Q: What is the target, and where does the binder sit? I have these sequences.

Target: MDLSTSPLFHRLADARHVLIAGAGGGFDVFSGLPLFFRLRELGKQVSLANLSFTRLEAVEGTVLAPGLMRVDAHTNGPEHYFPEGLLARWFLSRGEQVPVYCFERTGVVPLREAYEVLRERLGFDTVVLVDGGTDILMRGDEVGLGTPEEDLSSLAAVDALPLRDKLVVCLGFGVDFHHGVCHAHFLESVSALSQQGAYLGVTALLEGMPEVALYRDAVKDVCERMPRAPSIVSLSVVSALEGEYGDVHRTVRTKGSTLWINPLMSMYWAFDLTAVARRCLYLDSLRDTQTAWEVADRILSFRNQCQRIRPWKDIPV

Starting minibinder, 65 residues: SRELVDDLTDEERKTAEEIAAKHQEPEALKKAAKAYQKKFGIITVYNAYVILIFAVEDYQYRQAQ

A model of the two together, with the target as the first chain:
């Protein structure tokens, strides 16, 4: 590896079949689309999965296992919220049949079991877990964890998989600042992971890249078809790609909030998943959870018992 | 669960803050989440519960300053 070689793509060089999986629900899998398109151009098989906020009981998809459903362009689902179905339809509009594998929000045990079934069915040798935002890197004693329940459930489930490789990729630096995710604590996490050899650097997404143009087109299409619940993360990243800076709002959902559009939002921040999992102070307490309710309870209990909460700290520049 | 808290109305946010000031324990929050979900039409009771947990985190931080 040298200055002319992306550490992320060097790490993925021997992967044959990559699962790109959204960690925290909603549009998280969309944040993986630039990587999806590039890896396919490199000759790899690539599949899409997402921990889903969609009411899967209202989705007419193919059930592969408890809490695991295959969604394609012909799958009927809820009228007002179905990003995975709309994504599959966007692929079909391009002449491609690309399913999205949807995980139900459960505890870590059923989620891990669903991931194992998917691994057996698809034969992927690598997982890239994608977070739209940066709160997946909060280890538990920071002033704010953002919304960790789904991210950490996915992290715990994937950590348990016996795979050739497992990565975490964040897109949308700063997008969760108003949810209490401190910039300084994210950068501290990056430094700590770097000391372990687990930081794979950044890859800037730029408007001139074909993969970025496709990502932007998919985000715009699906958000237009879901006007009541567009992705704040994806639209913020698109704003940053377009050179917007500062307090910029593309949806009424962010009106009145402090939304800082910045060029770091359009960078992929990549990490070794096992090291991210090991750094989390409470991940082991989640591993035997059966329900999403238990996950939320364990996180709340850890926070209530945490003796030292590290305070908010500004970046000194 | 970023989408769960991203676009709370002023009334949703204020109600969550009021609940968090009174109830920080899981069982009390789960009961409050049922009423919160029904009042505001949150997609699921679980989503309402996570919204209230987020409000408890903010309340406890403010109390520690």
């Amino acid at each position: 590896m040298d200055l002319s070689t992306s550490p992320l793509f060097h790490r993925l060089a021997d992967a044959r079949h990559v699962l790109i999986a959204g960690a925290g629900g909603g549009f998280d899998v969309f944040s993986g689309l630039p990587l999806f398109f590039r890896l396919r151009e490199l000759g790899k098989q690539v599949s899409l999965a997402n921990l889903s906020f969609t009411r899967l009981e209202a989705v007419e998809g193919t059930v592969l296992a408890p809490g695991l459903m295959r969604v394609d362009a012909h799958t009927n689902g809820p009228e007002h919220y179905f990003p995975e179905g709309l994504l599959a339809r966007w692929f079909l509009s391009r002449g491609e049949q690309v399913p999205v594998y949807c995980f139900e929000r459960t505890g870590v045990v059923p989620l891990r079991e669903a991931y194992e079934v998917l691994r057996e069915r698809l034969g992927f040798d690598t997982v890239v877990l994608v977070d739209g935002g940066t709160d997946i890197l909060m280890r538990g004693d920071e002033v704010g964890l953002g919304t960790p329940e789904e991210d950490l459930s996915s992290l715990a489930a994937v950590d348990a998989l016996p795979l050739r490789d497992k990565l975490v990729v964040c897109l949308g630096f700063g997008v969760d600042f108003h949810h209490g995710v401190c910039h300084a604590h994210f950068l501290e996490s990056v430094s700590a992971l770097s000391q372990q050899g687990a930081y794979l650097g950044v890859t800037a997404l730029l408007e001139g890249m074909p993969e970025v143009a496709l990502y932007r087109d998919a985000v715009k299409d699906v958000c237009e078809r879901m006007p009541r619940a567009p992705s704040i993360v994806s639209l913020s990243v698109v704003s940053a790609l377009e050179g917007e800076y500062g307090d910029v709002h593309r949806t009424v959902r962010t009106k009145g909030s402090t939304l800082w559009i910045n060029p770091l939002m359009s960078m992929y921040w990549a990490f070794d998943l096992t090291a991210v999992a090991r750094r989390c102070l409470y991940l082991d307490s989640l591993r035997d959870t059966q329900t999403a309710w238990e996950v939320a309870d364990r996180i709340l209990s850890f926070r209530n018992q945490c003796q030292r909460i590290r305070p908010w700290k500004d970046i000194p520049v | 669960s970023r989408e769960l808290v991203d676009d709370l109305t002023d009334e949703e946010r204020k109600t969550a803050e009021e609940i968090a000031a009174k109830h920080q324990e899981p069982e009390a929050l789960k009961k409050a989440a049922k009423a919160y979900q029904k009042k505001f039409g949150i997609i699921t009771v679980y989503n309402a519960y996570v919204i209230l947990i987020f409000a408890v985190e903010d309340y406890q931080y403010r109390q520690a300053q």

A: The target is a bacterial DUF1152 domain-containing protein. Its site combines loops bearing Phe53, Thr147 and His179 with a helical face running from Ala292 to Asn304. The binder lays its N-terminal loop among those loops and sets its second and third helices against that face. All structures and binding outcomes here are computed predictions, not measurements.

Q: Call the best design so far the parent. What does Arg2→Met/Val5→Ile do to it?

A: Predicted affinity is about the same, so the parent stays. In the binder's N-terminal loop, Met2 gives up arginine's hydrogen bonds but still lies against target Val175, His179 and Val233, adding Ile232. Ile5 keeps target His179 and loses Thr147. Nonpolar contact may offset the lost bonds.

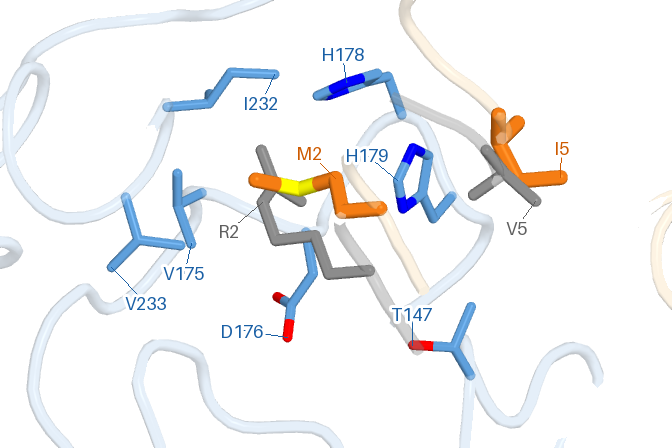
Arg2→Met/Val5→Ile, with old side chains gray, new ones orange and target residues, including Thr147, Val175 and His179, blue. Here and below, any dashes link polar atoms that lie close in one sampled model; a bond that most other predictions lack is treated as absent in the text.

Q: And Thr15→Asp/Ile43→Met?

A: The calculation disfavors this candidate. Binder Thr15, in the first helix, has no steady target contact, while loop residue Ile43 rests against target Arg55. The candidate cannot be placed reliably, so contacts do not explain the decline.

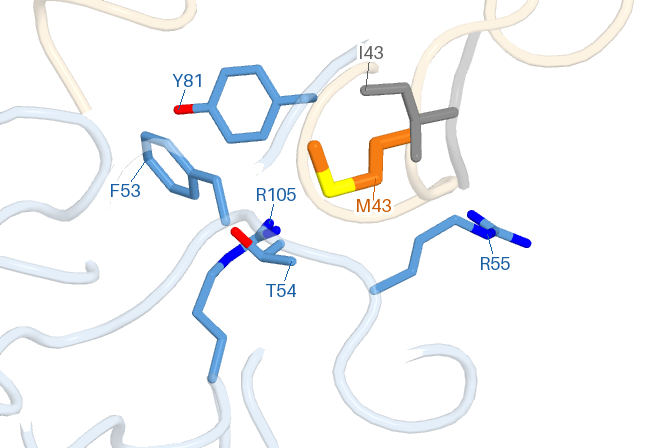
Ile43→Met near target Phe53, Arg55 and Arg105.

Q: What about Pro26→Leu/Lys30→Glu, in the second helix?

A: By the model it is less likely to bind, and its position is uncertain. The parent's Pro26 touches target Leu300, and its Lys30 lies on target Trp293 while forming a salt bridge with Asp297. Glutamate would plausibly repel that aspartate, though losing the rigid proline may also matter.

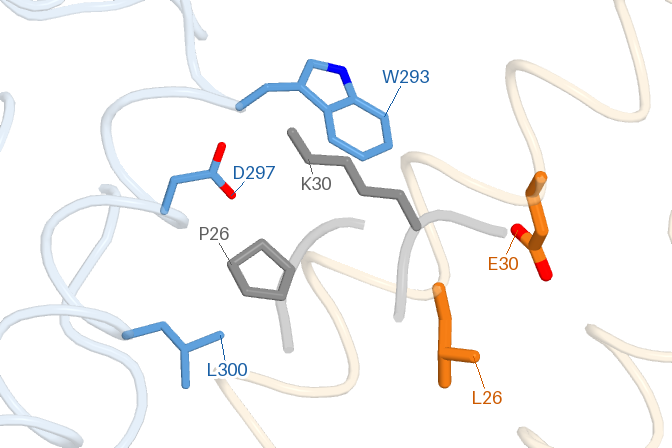
Pro26→Leu/Lys30→Glu laid onto the parent's pose, beside target Trp293, Asp297 and Leu300.

Q: How does Val50→Ala/Glu57→Asp fare in the third helix?

A: It is expected to hurt. Binder Val50 only grazes target Glu149, while Glu57 forms a salt bridge with target Arg303. Both replacements are shorter and may fail to reach, but there is no dependable structure to confirm that.

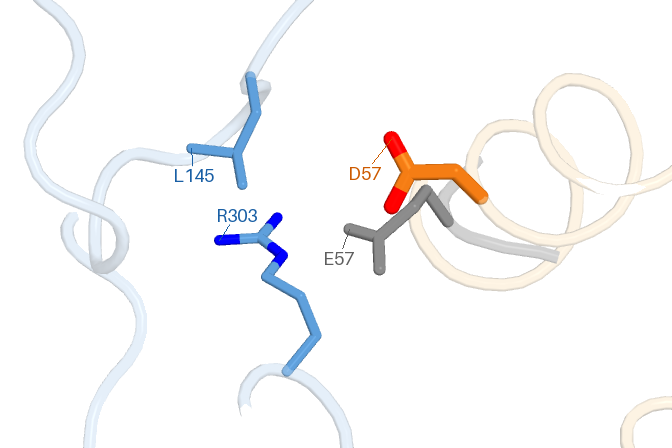
Glu57→Asp beside target Leu145 and Arg303.

Q: What happens with Val5→Thr/Asp7→Glu?

A: Predicted affinity falls, and no convincing arrangement emerges. The parent's Val5 sits against target Thr147 and His179, and its Asp7 pairs with target Arg253. Threonine adds polarity to a nonpolar side chain, and glutamate extends the charge outward. Either could unsettle the loop.

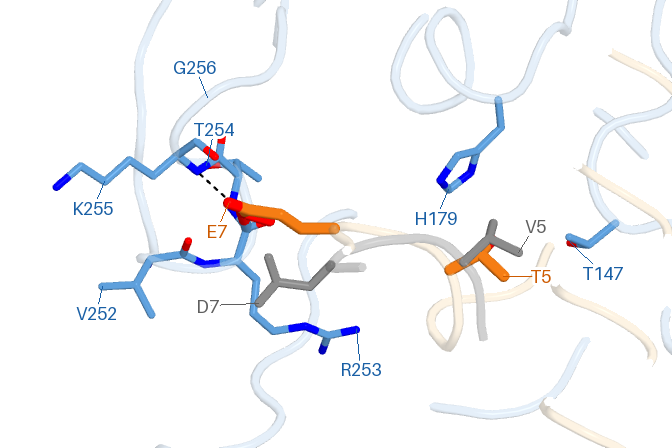
Val5→Thr/Asp7→Glu with target Thr147, His179 and Arg253.

Q: And Arg2→Phe/Asp7→Gly?

A: The calculation finds little difference, and the parent is retained. Binder Phe2 keeps the backbone hydrogen bond to target Thr147 and nestles among Val175, His179, Ile232 and Val233. Binder Gly7 loses the salt bridge to target Arg253, which gains a hydrogen bond to the backbone of binder Glu3. That salt bridge appears replaceable.

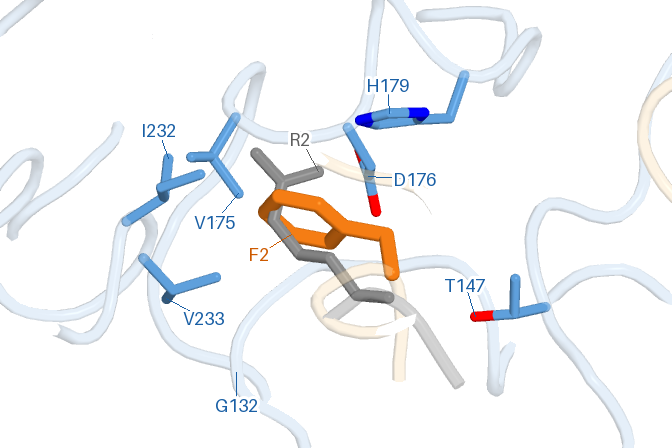
Arg2→Phe among target Thr147, Val175, His179 and Val233.

Q: What comes of Leu29→Thr/Tyr61→Leu?

A: The pair is predicted to destabilize the complex. Binder Leu29, in the second helix, only brushes target Leu300, while Tyr61, in the third, leans on target Val143. Leucine may cover less surface than the aromatic ring, and threonine is a poorer helix former than leucine. With the candidate's placement unresolved, both explanations are tentative.

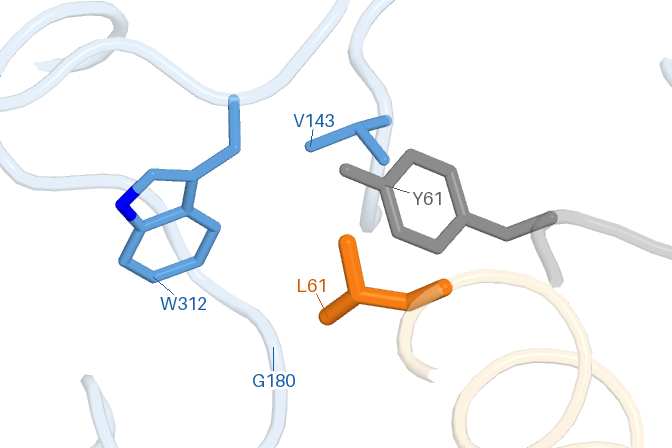
Tyr61→Leu near target Val143, Gly180 and Trp312.

Q: What does Asp7→Gln/Asp58→Gln do?

A: Predicted affinity rises sharply, and this candidate becomes the parent. Binder Gln7 leaves target Arg253 for Ala229. In the third helix, Gln58 hydrogen-bonds to the backbone of target His179, where aspartate has no steady contact; an amide can donate a hydrogen bond, which a carboxylate cannot.

The binder's tip also rearranges: Ser1 bonds to target Glu149, and Arg2 trades target Val175 for salt bridges that include Asp28 and Asp131. Shedding negative charge may suit a site with so many acidic residues, but neither change can take the credit alone.

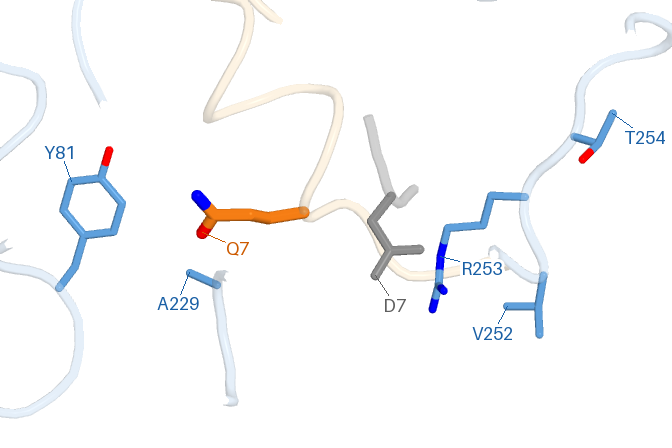
Asp7→Gln with target Tyr81, Ala229 and Arg253.

Q: How about Arg2→Ser/Val50→Ile?

A: This candidate is more likely to bind, by the model, and both changes carry forward. Binder Ser2 gives up arginine's salt bridges and holds target Thr147 through its backbone. Nearby, binder Val5 settles against that threonine, and Gln7 moves from target Ala229 to Ile232 and the backbone of Pro230. In the third helix, Ile50 makes fuller contact with target Glu149 than valine does.

The shifted loop or the extra carbon of isoleucine may outweigh the lost charge pairs. Salt bridges can be worth less than they appear, because burying a charge means stripping away its water.

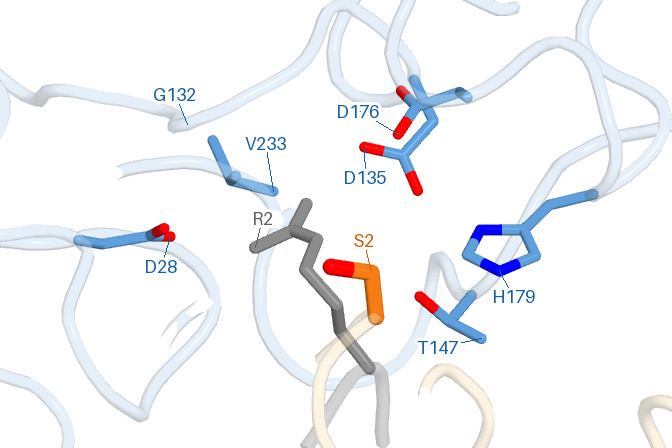
Arg2→Ser among target Asp28, Asp135, Thr147 and His179.

Q: And Thr44→Asp/Glu57→Tyr?

A: The calculation favors it, making it the new parent. Binder position 44, in a loop, only skims target Arg105 with either side chain. Tyr57 loses the salt bridge to target Arg303 but still lies along that residue and also reaches Pro148. Along the same helix, binder Ile53 gains contact with target Ala296, Val56 with target Leu300, and Gln60 bonds to target Arg303. The ring may seat the helix more snugly, although its effect is not separated from that of Asp44.

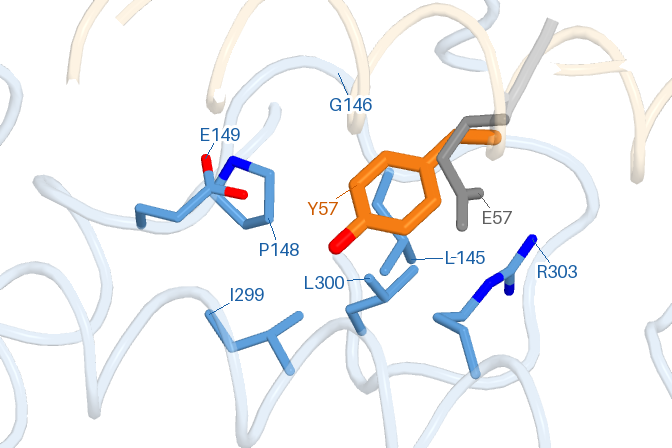
Glu57→Tyr beside target Pro148, Leu300 and Arg303.

Q: What is the effect of Val5→Leu/Pro26→Ile?

A: Predicted affinity falls steeply. Binder Leu5 touches target Thr147 and His179 just as valine does, and Ile26 keeps target Leu300 while adding Asp297, so the contacts do not account for the loss. Proline may help shape the second helix, or leucine may fit the loop less well.

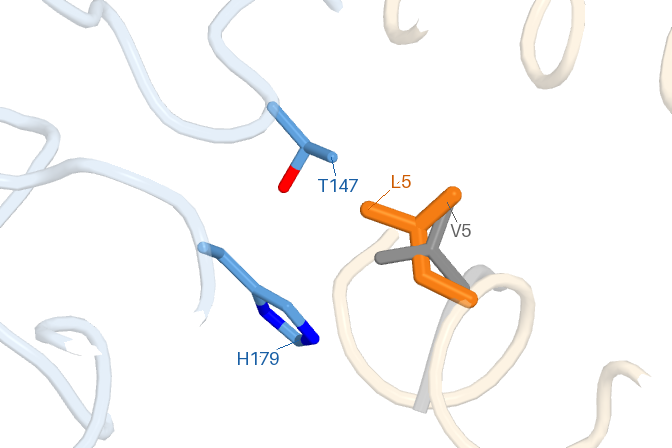
Val5→Leu against target Thr147 and His179.

Q: How does Ser1→Asn/Tyr46→Ile compare?

A: It is expected to hurt. Binder Asn1 keeps the backbone bonds to target Thr147 but loses serine's links to Gly24 and Glu150, and binder Leu4 slips off target Phe53. In the third helix, Ile46 still meets target Ala292 and Trp293, but lacks tyrosine's contact with Arg105 and hydrogen bond to Glu150. New contacts elsewhere, with target His178 and Leu145, do not make up the difference. One reading is that the binder's tip has room only for a small side chain.

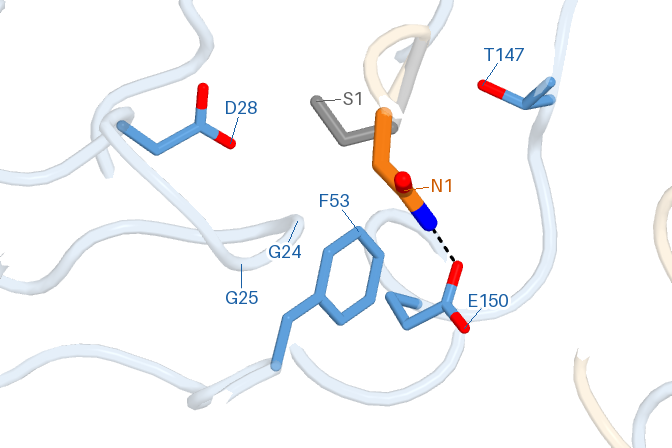
Ser1→Asn among target Gly24, Phe53, Thr147 and Glu150.

Q: What about Tyr46→Met/Phe54→Asn?

A: The model rates it about level with the parent, which stays. Binder Met46 loses the bond to target Glu150 but still spans Arg105, Ala292 and Trp293. Further along the third helix, Phe54 rests on target Gly146 and His179, whereas Asn54 hydrogen-bonds to their backbones. The N-terminal loop adjusts too, with binder Asp6 now touching target His179 without bonding to it. The gains and losses seem to cancel.

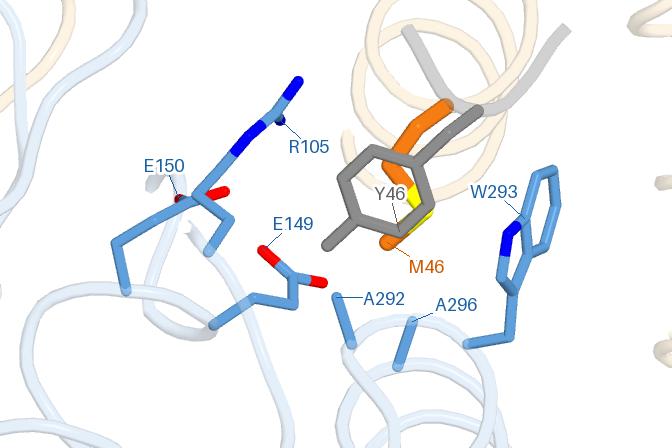
Tyr46→Met with target Arg105, Glu150, Ala292 and Trp293.

Q: And Phe54→His/Ala64→Arg?

A: Predicted affinity hardly moves, so neither change is kept. Binder His54 lies against target Thr147 and His179, bonding to the latter and to the backbone of Gly146. Near the binder's C-terminus, Arg64 touches target Ile309 as alanine does, while Gln60 loses its bond to target Arg303. Position 54 appears to accept either a nonpolar ring or a hydrogen-bonding group.

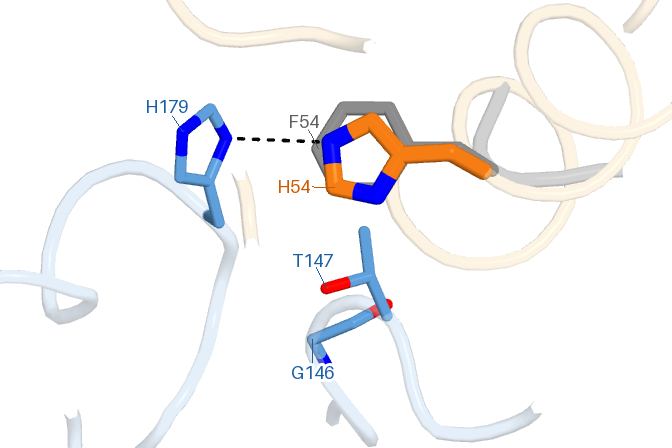
Phe54→His beside target Gly146, Thr147 and His179.

Q: What happens with Glu25→Tyr/Asn47→Tyr?

A: By the model it is far less likely to bind. The parent's Glu25, in a loop, is at the fringe of target Leu300 and Asn304, and its Asn47, in the third helix, hydrogen-bonds to target Arg105. A bulky ring could break that bond or crowd the interface, but the candidate has no trustworthy placement to show which change is responsible.

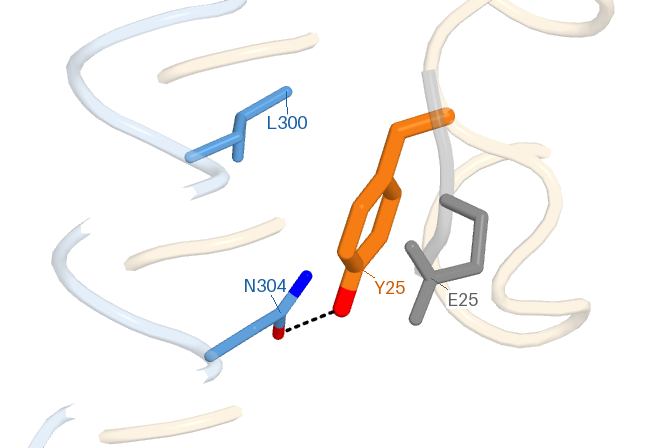
Glu25→Tyr near target Leu300 and Asn304.

Q: How does Asp6→Ala/Leu8→Phe fare in the N-terminal loop?

A: The calculation strongly disfavors it. Binder Ala6 stays against target Ile232 but cannot make aspartate's hydrogen bond to His179, and Phe8 loses leucine's faint contact with target Arg253. Binder Glu3 also leaves target Gly26, Phe27 and Phe53 for Ser231 and Ile232. Since Tyr46→Met/Phe54→Asn loses the same hydrogen bond at little net cost, the displaced loop may matter more than that bond alone.

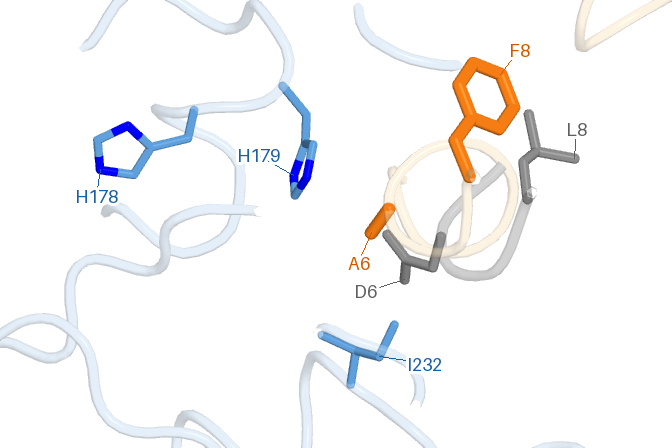
Asp6→Ala/Leu8→Phe with target His178, His179 and Ile232.

Q: What does Ile53→Glu/Gln58→Asp do in the third helix?

A: It is predicted to destabilize the complex greatly. Binder Glu53 still lies on target Ala296 and Leu300, but brings a negative charge onto that nonpolar patch, close to target Glu149. Asp58 loses glutamine's light contact with target His179 and Gly180. Repulsion and charge burial are plausible causes, and the candidate also undoes one change from an earlier favored pair.

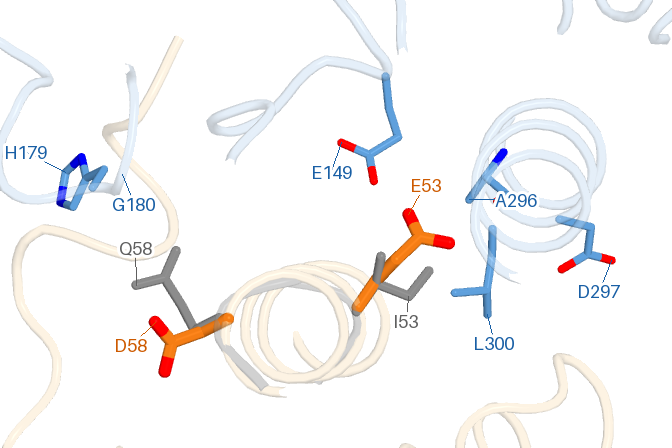
Ile53→Glu/Gln58→Asp with target Glu149, His179, Ala296 and Leu300.

Q: Which design comes out best overall?

A: The one carrying Arg2→Ser/Asp7→Gln/Thr44→Asp/Val50→Ile/Glu57→Tyr/Asp58→Gln. By the model it is far more likely to bind than the start, and its interface is predicted with confidence.

Its sequence: SSELVDQLTDEERKTAEEIAAKHQEPEALKKAAKAYQKKFGIIDVYNAYIILIFAVYQYQYRQAQ

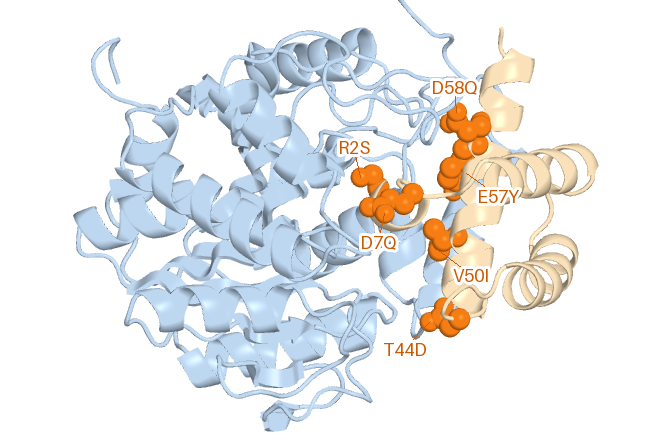
The whole final complex, with the target pale blue, the binder pale orange and side chains that differ from the start as orange spheres.

Q: What does this target want from a binder?

A: The predictions favor a closely fitted N-terminal loop. Small serines at binder positions 1 and 2 present their backbones to target Thr147, Glu3 reaches target Phe27 and Tyr81, Val5 and Asp6 meet target His179, and neutral Gln7 bonds to target Pro230.

On the helical face, they favor nonpolar and aromatic side chains: binder Pro26, Val45, Tyr46, Tyr49, Ile53 and Val56 cover target Trp293, Ala296 and Leu300. Binder Ile50, Tyr57 and Tyr61 extend that cover to target Glu149, Pro148 and Val143. Polar partners complete it, with binder Lys30 at target Asp297, Asn47 at target Arg105 and Gln60 at target Arg303 and Asn304. Binder positions 2 and 54 seem to tolerate varied chemistry.

The predictions disfavor candidates with acids at binder positions 30, 53 or 58, shortened side chains at 6, 50, 57 or 61, bulky rings at 25 and 47, or a replacement for Pro26. Because the changes come in pairs, each single-position preference remains an inference.